Shaping a minibinder for a GntR regulatory protein

The binding site on regulatory protein GntR HTH, from Exiguobacterium, poses a problem of mixed chemistry. Its largely helical surface sets leucines, isoleucines and aromatic rings among charged side chains. A binder has to cover oily patches without stranding the neighbouring charges away from water or a partner.

The target sequence is: MEKKRNAFETNISAIKTMIEKDGFVPGDRIPSERELAERLSISRPSVREALRTLAYLGIIETRHGGGSFLLNRDDHTYIQIIAQFLVTGDSKFEDLAGTLRLLEQAAFVQLADVSILEEHVDSDAAFRETLIATIDNDLFERIWRQVNAFYQSFGQGELYTRAEREAFLKRS

The starting design is a 68-residue minibinder that meets the target with two helices: DDDDDDKEFIFNVAEIIIELLKEDAIALFKLLIKSAGGENRDLAKRIGRALLNFYDDLADDIKKKRNQ

The predicted pose of the binder on its target:
Amino acid sequence: MEKKRNAFETNISAIKTMIEKDGFVPGDRIPSERELAERLSISRPSVREALRTLAYLGIIETRHGGGSFLLNRDDHTYIQIIAQFLVTGDSKFEDLAGTLRLLEQAAFVQLADVSILEEHVDSDAAFRETLIATIDNDLFERIWRQVNAFYQSFGQGELYTRAEREAFLKRS
Amino acid sequence: DDDDDDKEFIFNVAEIIIELLKEDAIALFKLLIKSAGGENRDLAKRIGRALLNFYDDLADDIKKKRNQ
Repeated sequence: MEKKRNAFETNISAIKTMIEKDGFVPGDRIPSERELAERLSISRPSVREALRTLAYLGIIETRHGGGSFLLNRDDHTYIQIIAQFLVTGDSKFEDLAGTLRLLEQAAFVQLADVSILEEHVDSDAAFRETLIATIDNDLFERIWRQVNAFYQSFGQGELYTRAEREAFLKRS
Repeated sequence: DDDDDDKEFIFNVAEIIIELLKEDAIALFKLLIKSAGGENRDLAKRIGRALLNFYDDLADDIKKKRNQ
């Protein structure tokens, strides 16, 4: 168990490091199983298992006869895995709600014209999506989507009440 | 049941995912601090702390569940 876990983690980390170091972007074809085995000095079956893992996570897509291609990390597949297993209980729910409120406060502070939110005051989801869409920053939006997916996995629905959304529209 | 025998695989995958999420959180914190004016610097620190604390709690939960 301990040996198997360490080798597995090492192999995944090595491929991740190579992807980052070589500057691969979504849509790029990553090196073949054989090439990875040679570059990383690990067996082809071990590389195959690592690639299967990355495909399961939605990090890569393996195409029949055509190699493996890097996908966008915004895929929610791994969020569902983590949420189902680890993201449970009132403490996690409160932490996620609080974190979303902080992120959305940062977006709101940067918003020049709150009137774009007025037509969405009746829908928490539309209100918040519209607010986040005003941020011209892929990293910020990606992180918000990850945290929001964890929050939504509790099935509780709204983060803000209508009264709270109306109060945002009246900021000084 | 066959999926239950792969629980250690799921724990290993979860650890990798959490490390990736923490890398993103650190990158966002650096971005927000770099761009923050004086009055918004506290908000950037609170965001970074909230994200990292949440992901650290998930990592701790993996450790606990692995030992159960």

All structures and binding effects here are computed, and would take experiments to confirm. Each mutant is built on the best design so far, called the current lead, and compared with it.

We begin with F11K, in the binder's first helix, where F11 rests against target F85. Is this mutant a stronger binder than the starting design, or a weaker one?

Prediction: A much weaker one. The lysine finds no lasting contact, and although binder F9 picks up target R52 and binder V13 picks up target T53, the mutation is dropped. A flexible, charged chain is probably a poor substitute for a ring beside the target's phenylalanine.

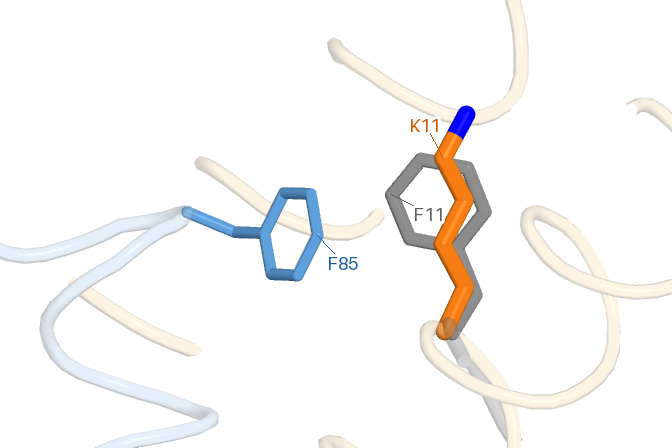
F11K beside target F85, with the old side chain in gray, the new one in orange and the target's residues in blue. Throughout, dashed lines are the polar contacts of just the one model drawn; some don't hold up in repeat predictions, and the text doesn't count them.

L21F/D24N alters two positions in the first helix. L21 touches target Q146 and F150, while D24 forms salt bridges with target R73 and R142 and lies against L139 and I143. After these mutations, does the binder hold the target more or less tightly?

Prediction: Less tightly, it seems. F21 keeps the leucine's partners and adds target Y78, and binder F9 gains target Y56, but N24 retains only target I143. Losing the charge that pairs with the arginines is a plausible cause, though neither mutation is tested alone. The starting design stays.

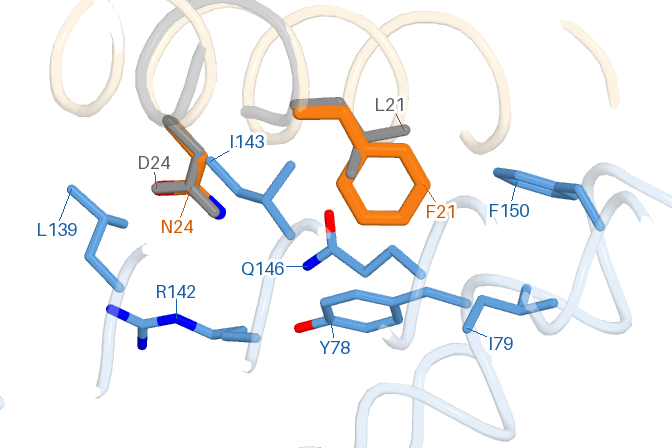
L21F/D24N among target Y78, L139, R142, I143, Q146 and F150.

I18A shortens a first-helix residue that only grazes target L86. If the binder carried it, would binding get stronger?

Prediction: No, it would weaken sharply, so I18 stays. The alanine has no steady partner. Binder F9 and V13 gain contacts around target Y56, but in the second helix F54 loses target V87 and K65 loses target L86. The isoleucine may help position the binder's helices, a role that its slight direct contact would not reveal.

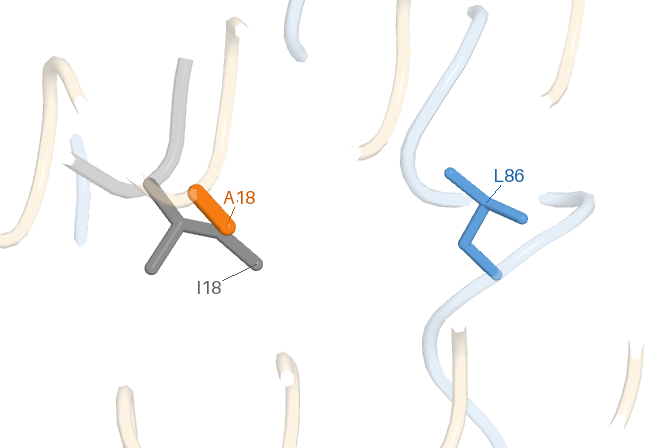
I18A next to target L86.

F9W enlarges a first-helix ring that sits against target F8 and T53. Is it harmful or helpful to the complex?

Prediction: Neither; it is roughly neutral and is not kept. The tryptophan holds the same partners, reaches target E49, R52 and Y56, and forms a hydrogen bond to T53. A wider footprint does not necessarily improve predicted binding.

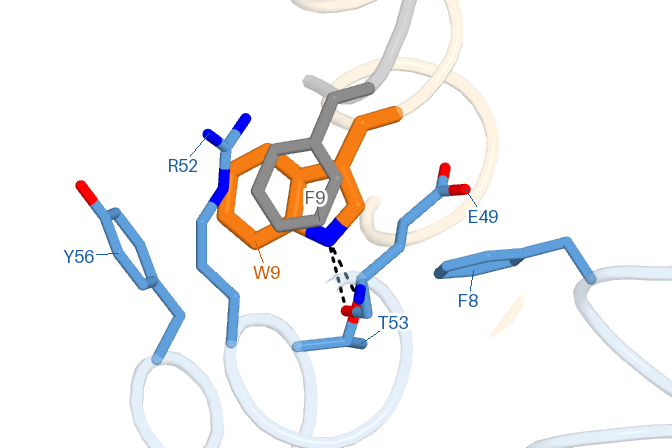
F9W with target F8, E49, R52, T53 and Y56.

K7F replaces a lysine early in the first helix that has no consistent contact with the target. Which better describes this mutant: a stronger binder than the current lead, or a weaker one?

Prediction: A stronger binder, and it becomes the current lead. The phenylalanine has no consistent target contact either, so the contacts do not explain the gain. An effect on the binder's own structure is one possibility.

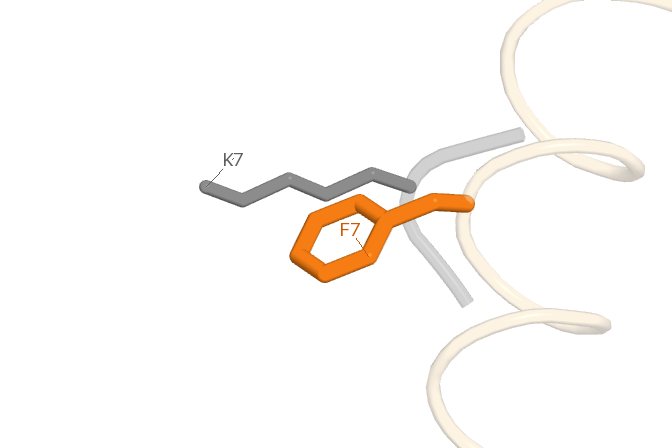
K7F, with no target residue near enough to be drawn.

F9W/A27I is built on the K7F design. Here F9 touches target T53 and L57, and A27, further along the first helix, just brushes target L139. Does the binder now grip more or less tightly?

Prediction: Far less tightly, it appears, and the pair is discarded. W9 lies against target F8, E49, R52 and Y56, I27 settles on target L139, and binder L43 loses target L102. Since F9W was neutral in the starting design, suspicion falls on the bulkier, branched residue at 27, but the combination could also be responsible.

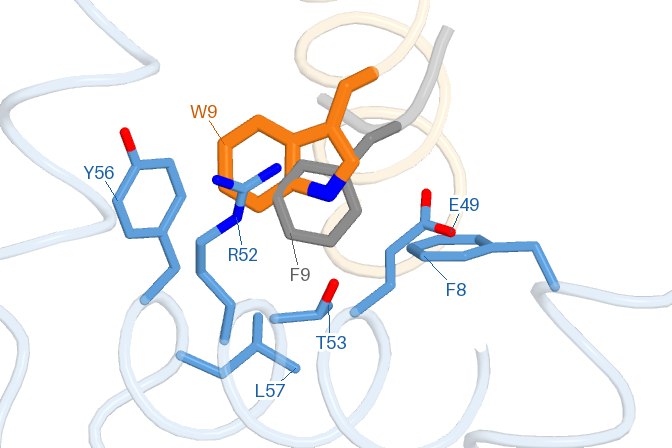
The F9W mutation of F9W/A27I, with target F8, E49, R52, T53, Y56 and L57.

F54L/L58F moves a ring one turn along the second helix. F54 contacts target V87, K92, L96 and F150, and L58 contacts target L86 and K92. Would this exchange strengthen binding?

Prediction: Yes, it would, and both mutations join K7F in the current lead. L54 touches target D95 and L96, while F58 keeps L86 and K92 and extends to I82 and F150. The first helix also gains contacts, with I10 on target Y56, F11 on F85 and V13 on I81. The ring may fit the hydrophobic surface better from its new position, though the gain belongs to the pair.

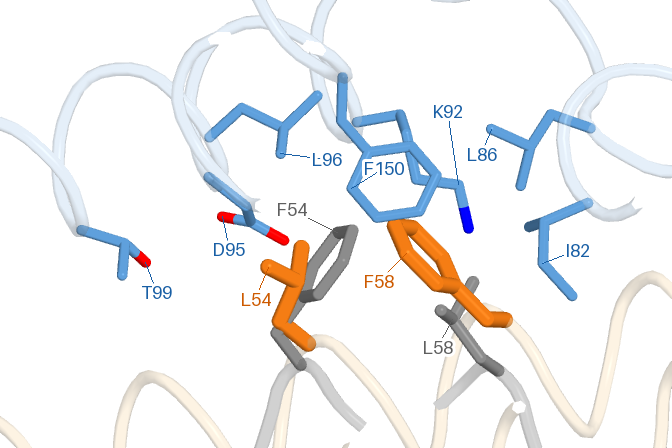
F54L/L58F with target I82, L86, K92, D95, L96 and F150.

F58V puts a small, branched side chain in place of the ring that spans target I82, L86, K92 and F150. Is the result a stronger or a weaker binder than the current lead?

Prediction: A far weaker one, so F58 remains. Valine only skims target I82, L86 and K92 and no longer reaches F150. Binder D24 also loses a hydrogen bond to target Q146. Valine is probably too short to fill this space, even though it is hydrophobic.

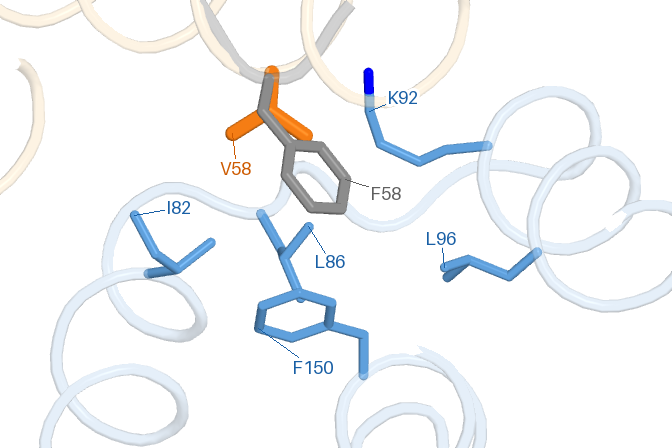
F58V with target I82, L86, K92, L96 and F150.

I16F introduces a ring in the first helix, where I16 lies against target F8, E9 and I12. After this mutation, is the target bound more or less tightly?

Prediction: Apparently neither; binding looks unchanged, and I16 is retained. The phenylalanine keeps target E9 and I12 and trades F8 for L57. Swapping one hydrophobic partner for another may simply even out.

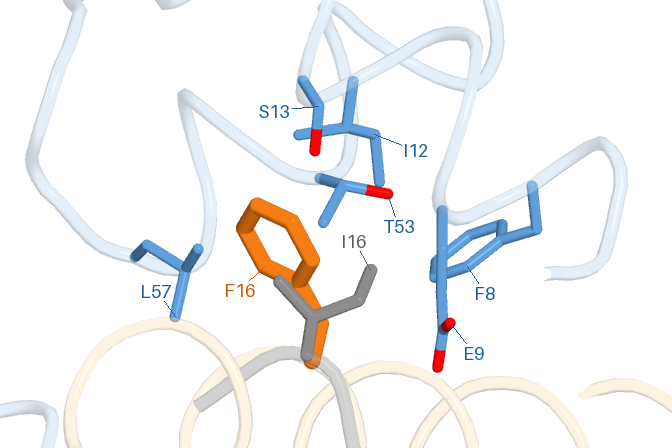
I16F near target F8, E9, I12 and L57.

I62E places an acid late in the second helix, where I62 leans on target F85. If the binder carried it, would its hold get stronger?

Prediction: No, it would weaken greatly, and the mutation is dropped. The mutant cannot be placed on the target with confidence, so its contacts are unknown. A likely difficulty is the cost of taking a carboxylate out of water and setting it against a nonpolar ring.

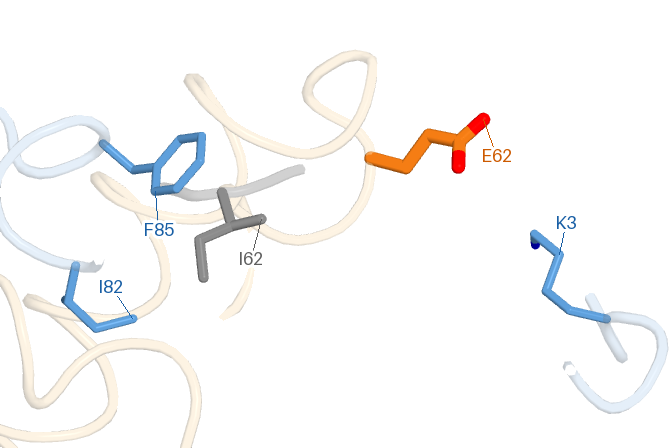
I62E superimposed on the current lead's pose, with target K3, I82 and F85.

D61I changes the neighbouring residue, an aspartate that touches target L86 and forms a salt bridge with K92. Does it harm or help the complex?

Prediction: It harms it, so D61 stays. Isoleucine touches both target residues but cannot pair with the lysine's charge. In the first helix, I10 loses target Y56, and V13 and I17 lose target I81. The salt bridge seems to be worth more here than extra hydrophobic surface.

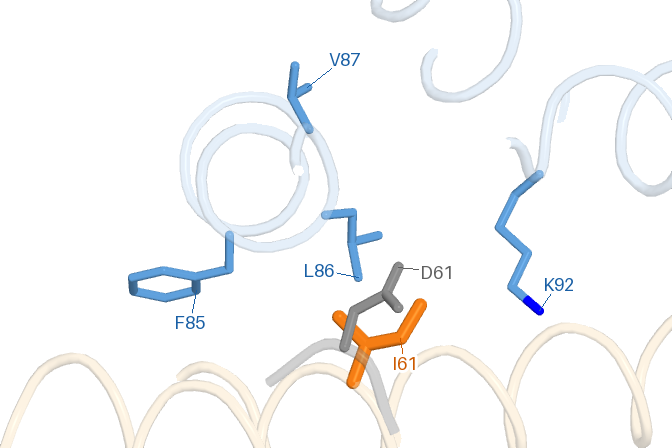
D61I with target F85, L86, V87 and K92.

R46Q/A50S alters the second helix, where R46 lies along target L102 and A50 meets target T99. Does this make a stronger binder than the current lead, or a weaker one?

Prediction: Neither; it binds about equally and is not carried forward. Q46 still covers target L102, suggesting that this contact needs no positive charge. S50 forms a hydrogen bond to target T99, which may only repay the bonds it gives up with water.

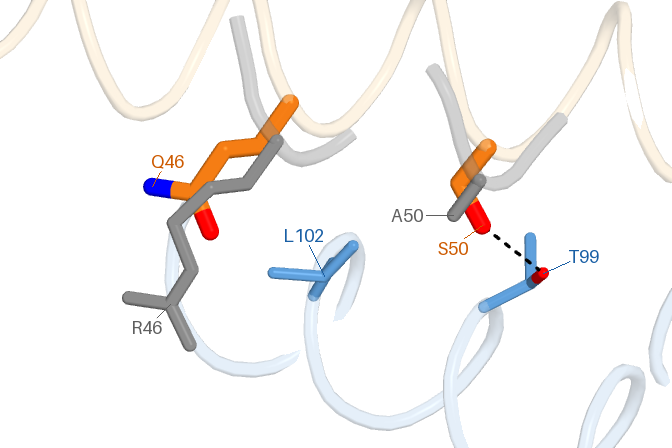
R46Q/A50S beside target T99 and L102.

F9W/I16F combines two first-helix mutations. In the current lead, F9 touches target F8, E49, R52, T53 and Y56, and I16 touches target F8, E9 and I12. With both enlarged, is binding tighter or looser?

Prediction: Seemingly neither, and the current lead stands. W9 keeps its partners and adds a hydrogen bond to target T53, while F16 rests on target I12 and L57. Binder V13 loses target I81, so small gains and losses may cancel.

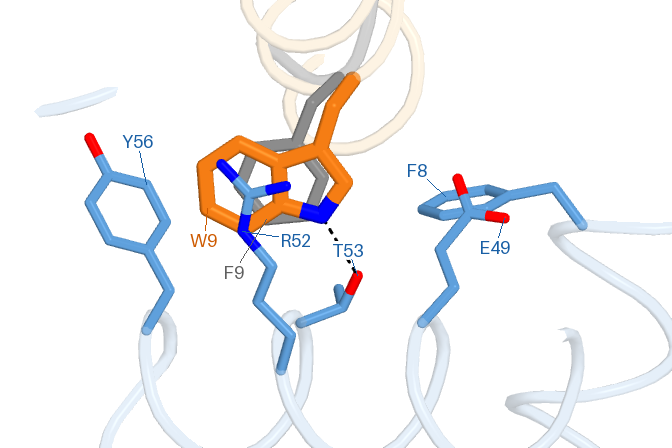
The F9W mutation of F9W/I16F, with target F8, E49, R52, T53 and Y56.

F9W is now made alone in the current lead, replacing the ring that contacts target F8, E49, R52, T53 and Y56. Would binding get stronger in this setting?

Prediction: No, it would stay about the same, and F9 is kept. The tryptophan forms its hydrogen bond to target T53 and touches F8 and Y56, but gives up E49 and R52. Binder V13 again loses target I81. Phenylalanine probably covers this patch well enough already.

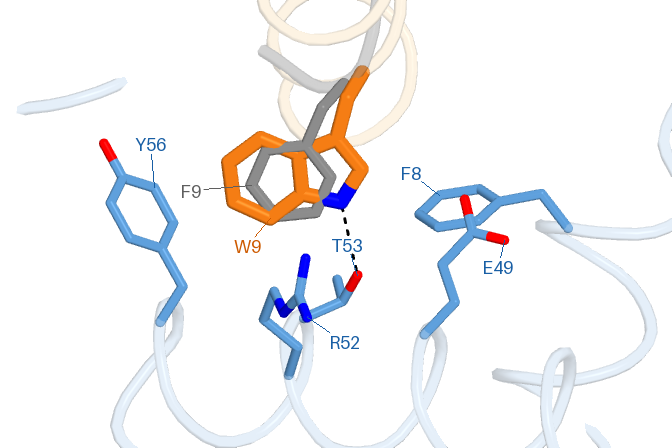
F9W in the current lead, with target F8, E49, R52, T53 and Y56.

F9W/I62V pairs the larger ring, on that same patch, with a shorter side chain where I62 meets target F85. Is the combination harmful or helpful?

Prediction: It is roughly neutral and is not adopted. W9 touches target F8, R52 and Y56 and bonds to T53, and V62 still reaches target F85. Set beside I62E, this suggests that nonpolar character matters more than exact size at position 62.

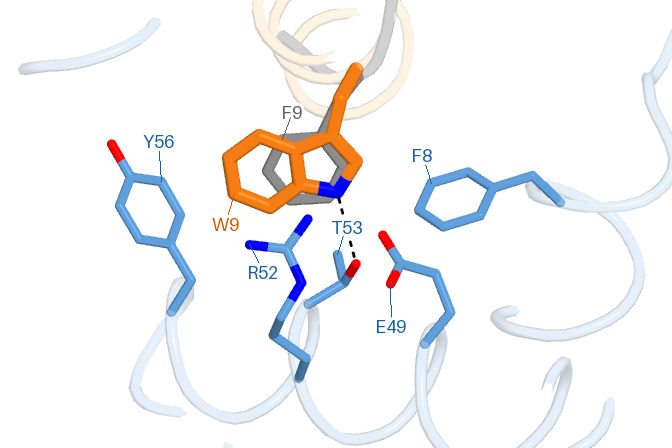
The F9W mutation of F9W/I62V, with target F8, E49, R52, T53 and Y56.

D6E lengthens an acid early in the first helix that only just reaches target R52. After this mutation, does the binder hold on more or less tightly?

Prediction: Binding looks unchanged, so D6 stays. The glutamate does form a salt bridge with target R52, but competition from water and the cost of ordering a longer side chain may offset it.

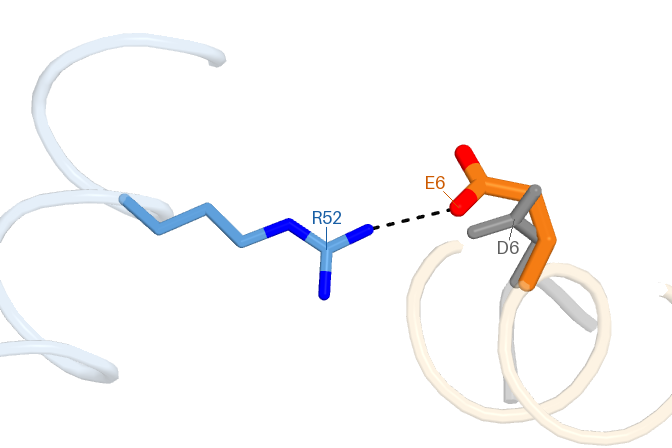
D6E beside target R52.

The best design overall is K7F/F54L/L58F, which has a confidently modelled interface and is predicted to bind better than the start: DDDDDDFEFIFNVAEIIIELLKEDAIALFKLLIKSAGGENRDLAKRIGRALLNLYDDFADDIKKKRNQ

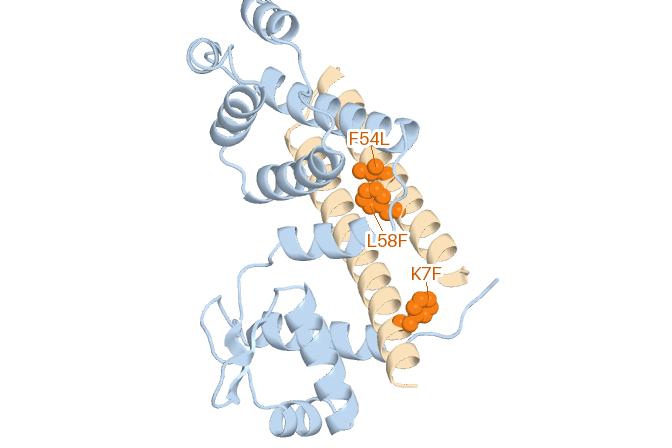
The whole final complex, with the target in pale blue, the binder in pale orange and the side chains changed by K7F/F54L/L58F as orange spheres.

The predictions favor a binder that covers target I82, F85, L86 and F150 with substantial nonpolar side chains. That means a ring at binder position 58 alongside leucine at 54, phenylalanine at 11, isoleucine at 18, and isoleucine or valine at 62. Either phenylalanine or tryptophan serves at 9, and isoleucine or phenylalanine at 16. Phenylalanine is also favored over lysine at 7, for reasons the contacts leave open.

Alongside this packing, the predictions favor keeping binder D61 opposite target K92 and, on the evidence of a double mutant, binder D24 opposite target R73 and R142. They argue against lysine at 11 or glutamate at 62, both beside target F85, against shrinking 18 or 58, and more tentatively against added bulk at 27. New polar contacts from 6, 9 or 50 bring no clear computed gain, so the priority is to fill the hydrophobic surface while preserving the charge pairs at 24 and 61.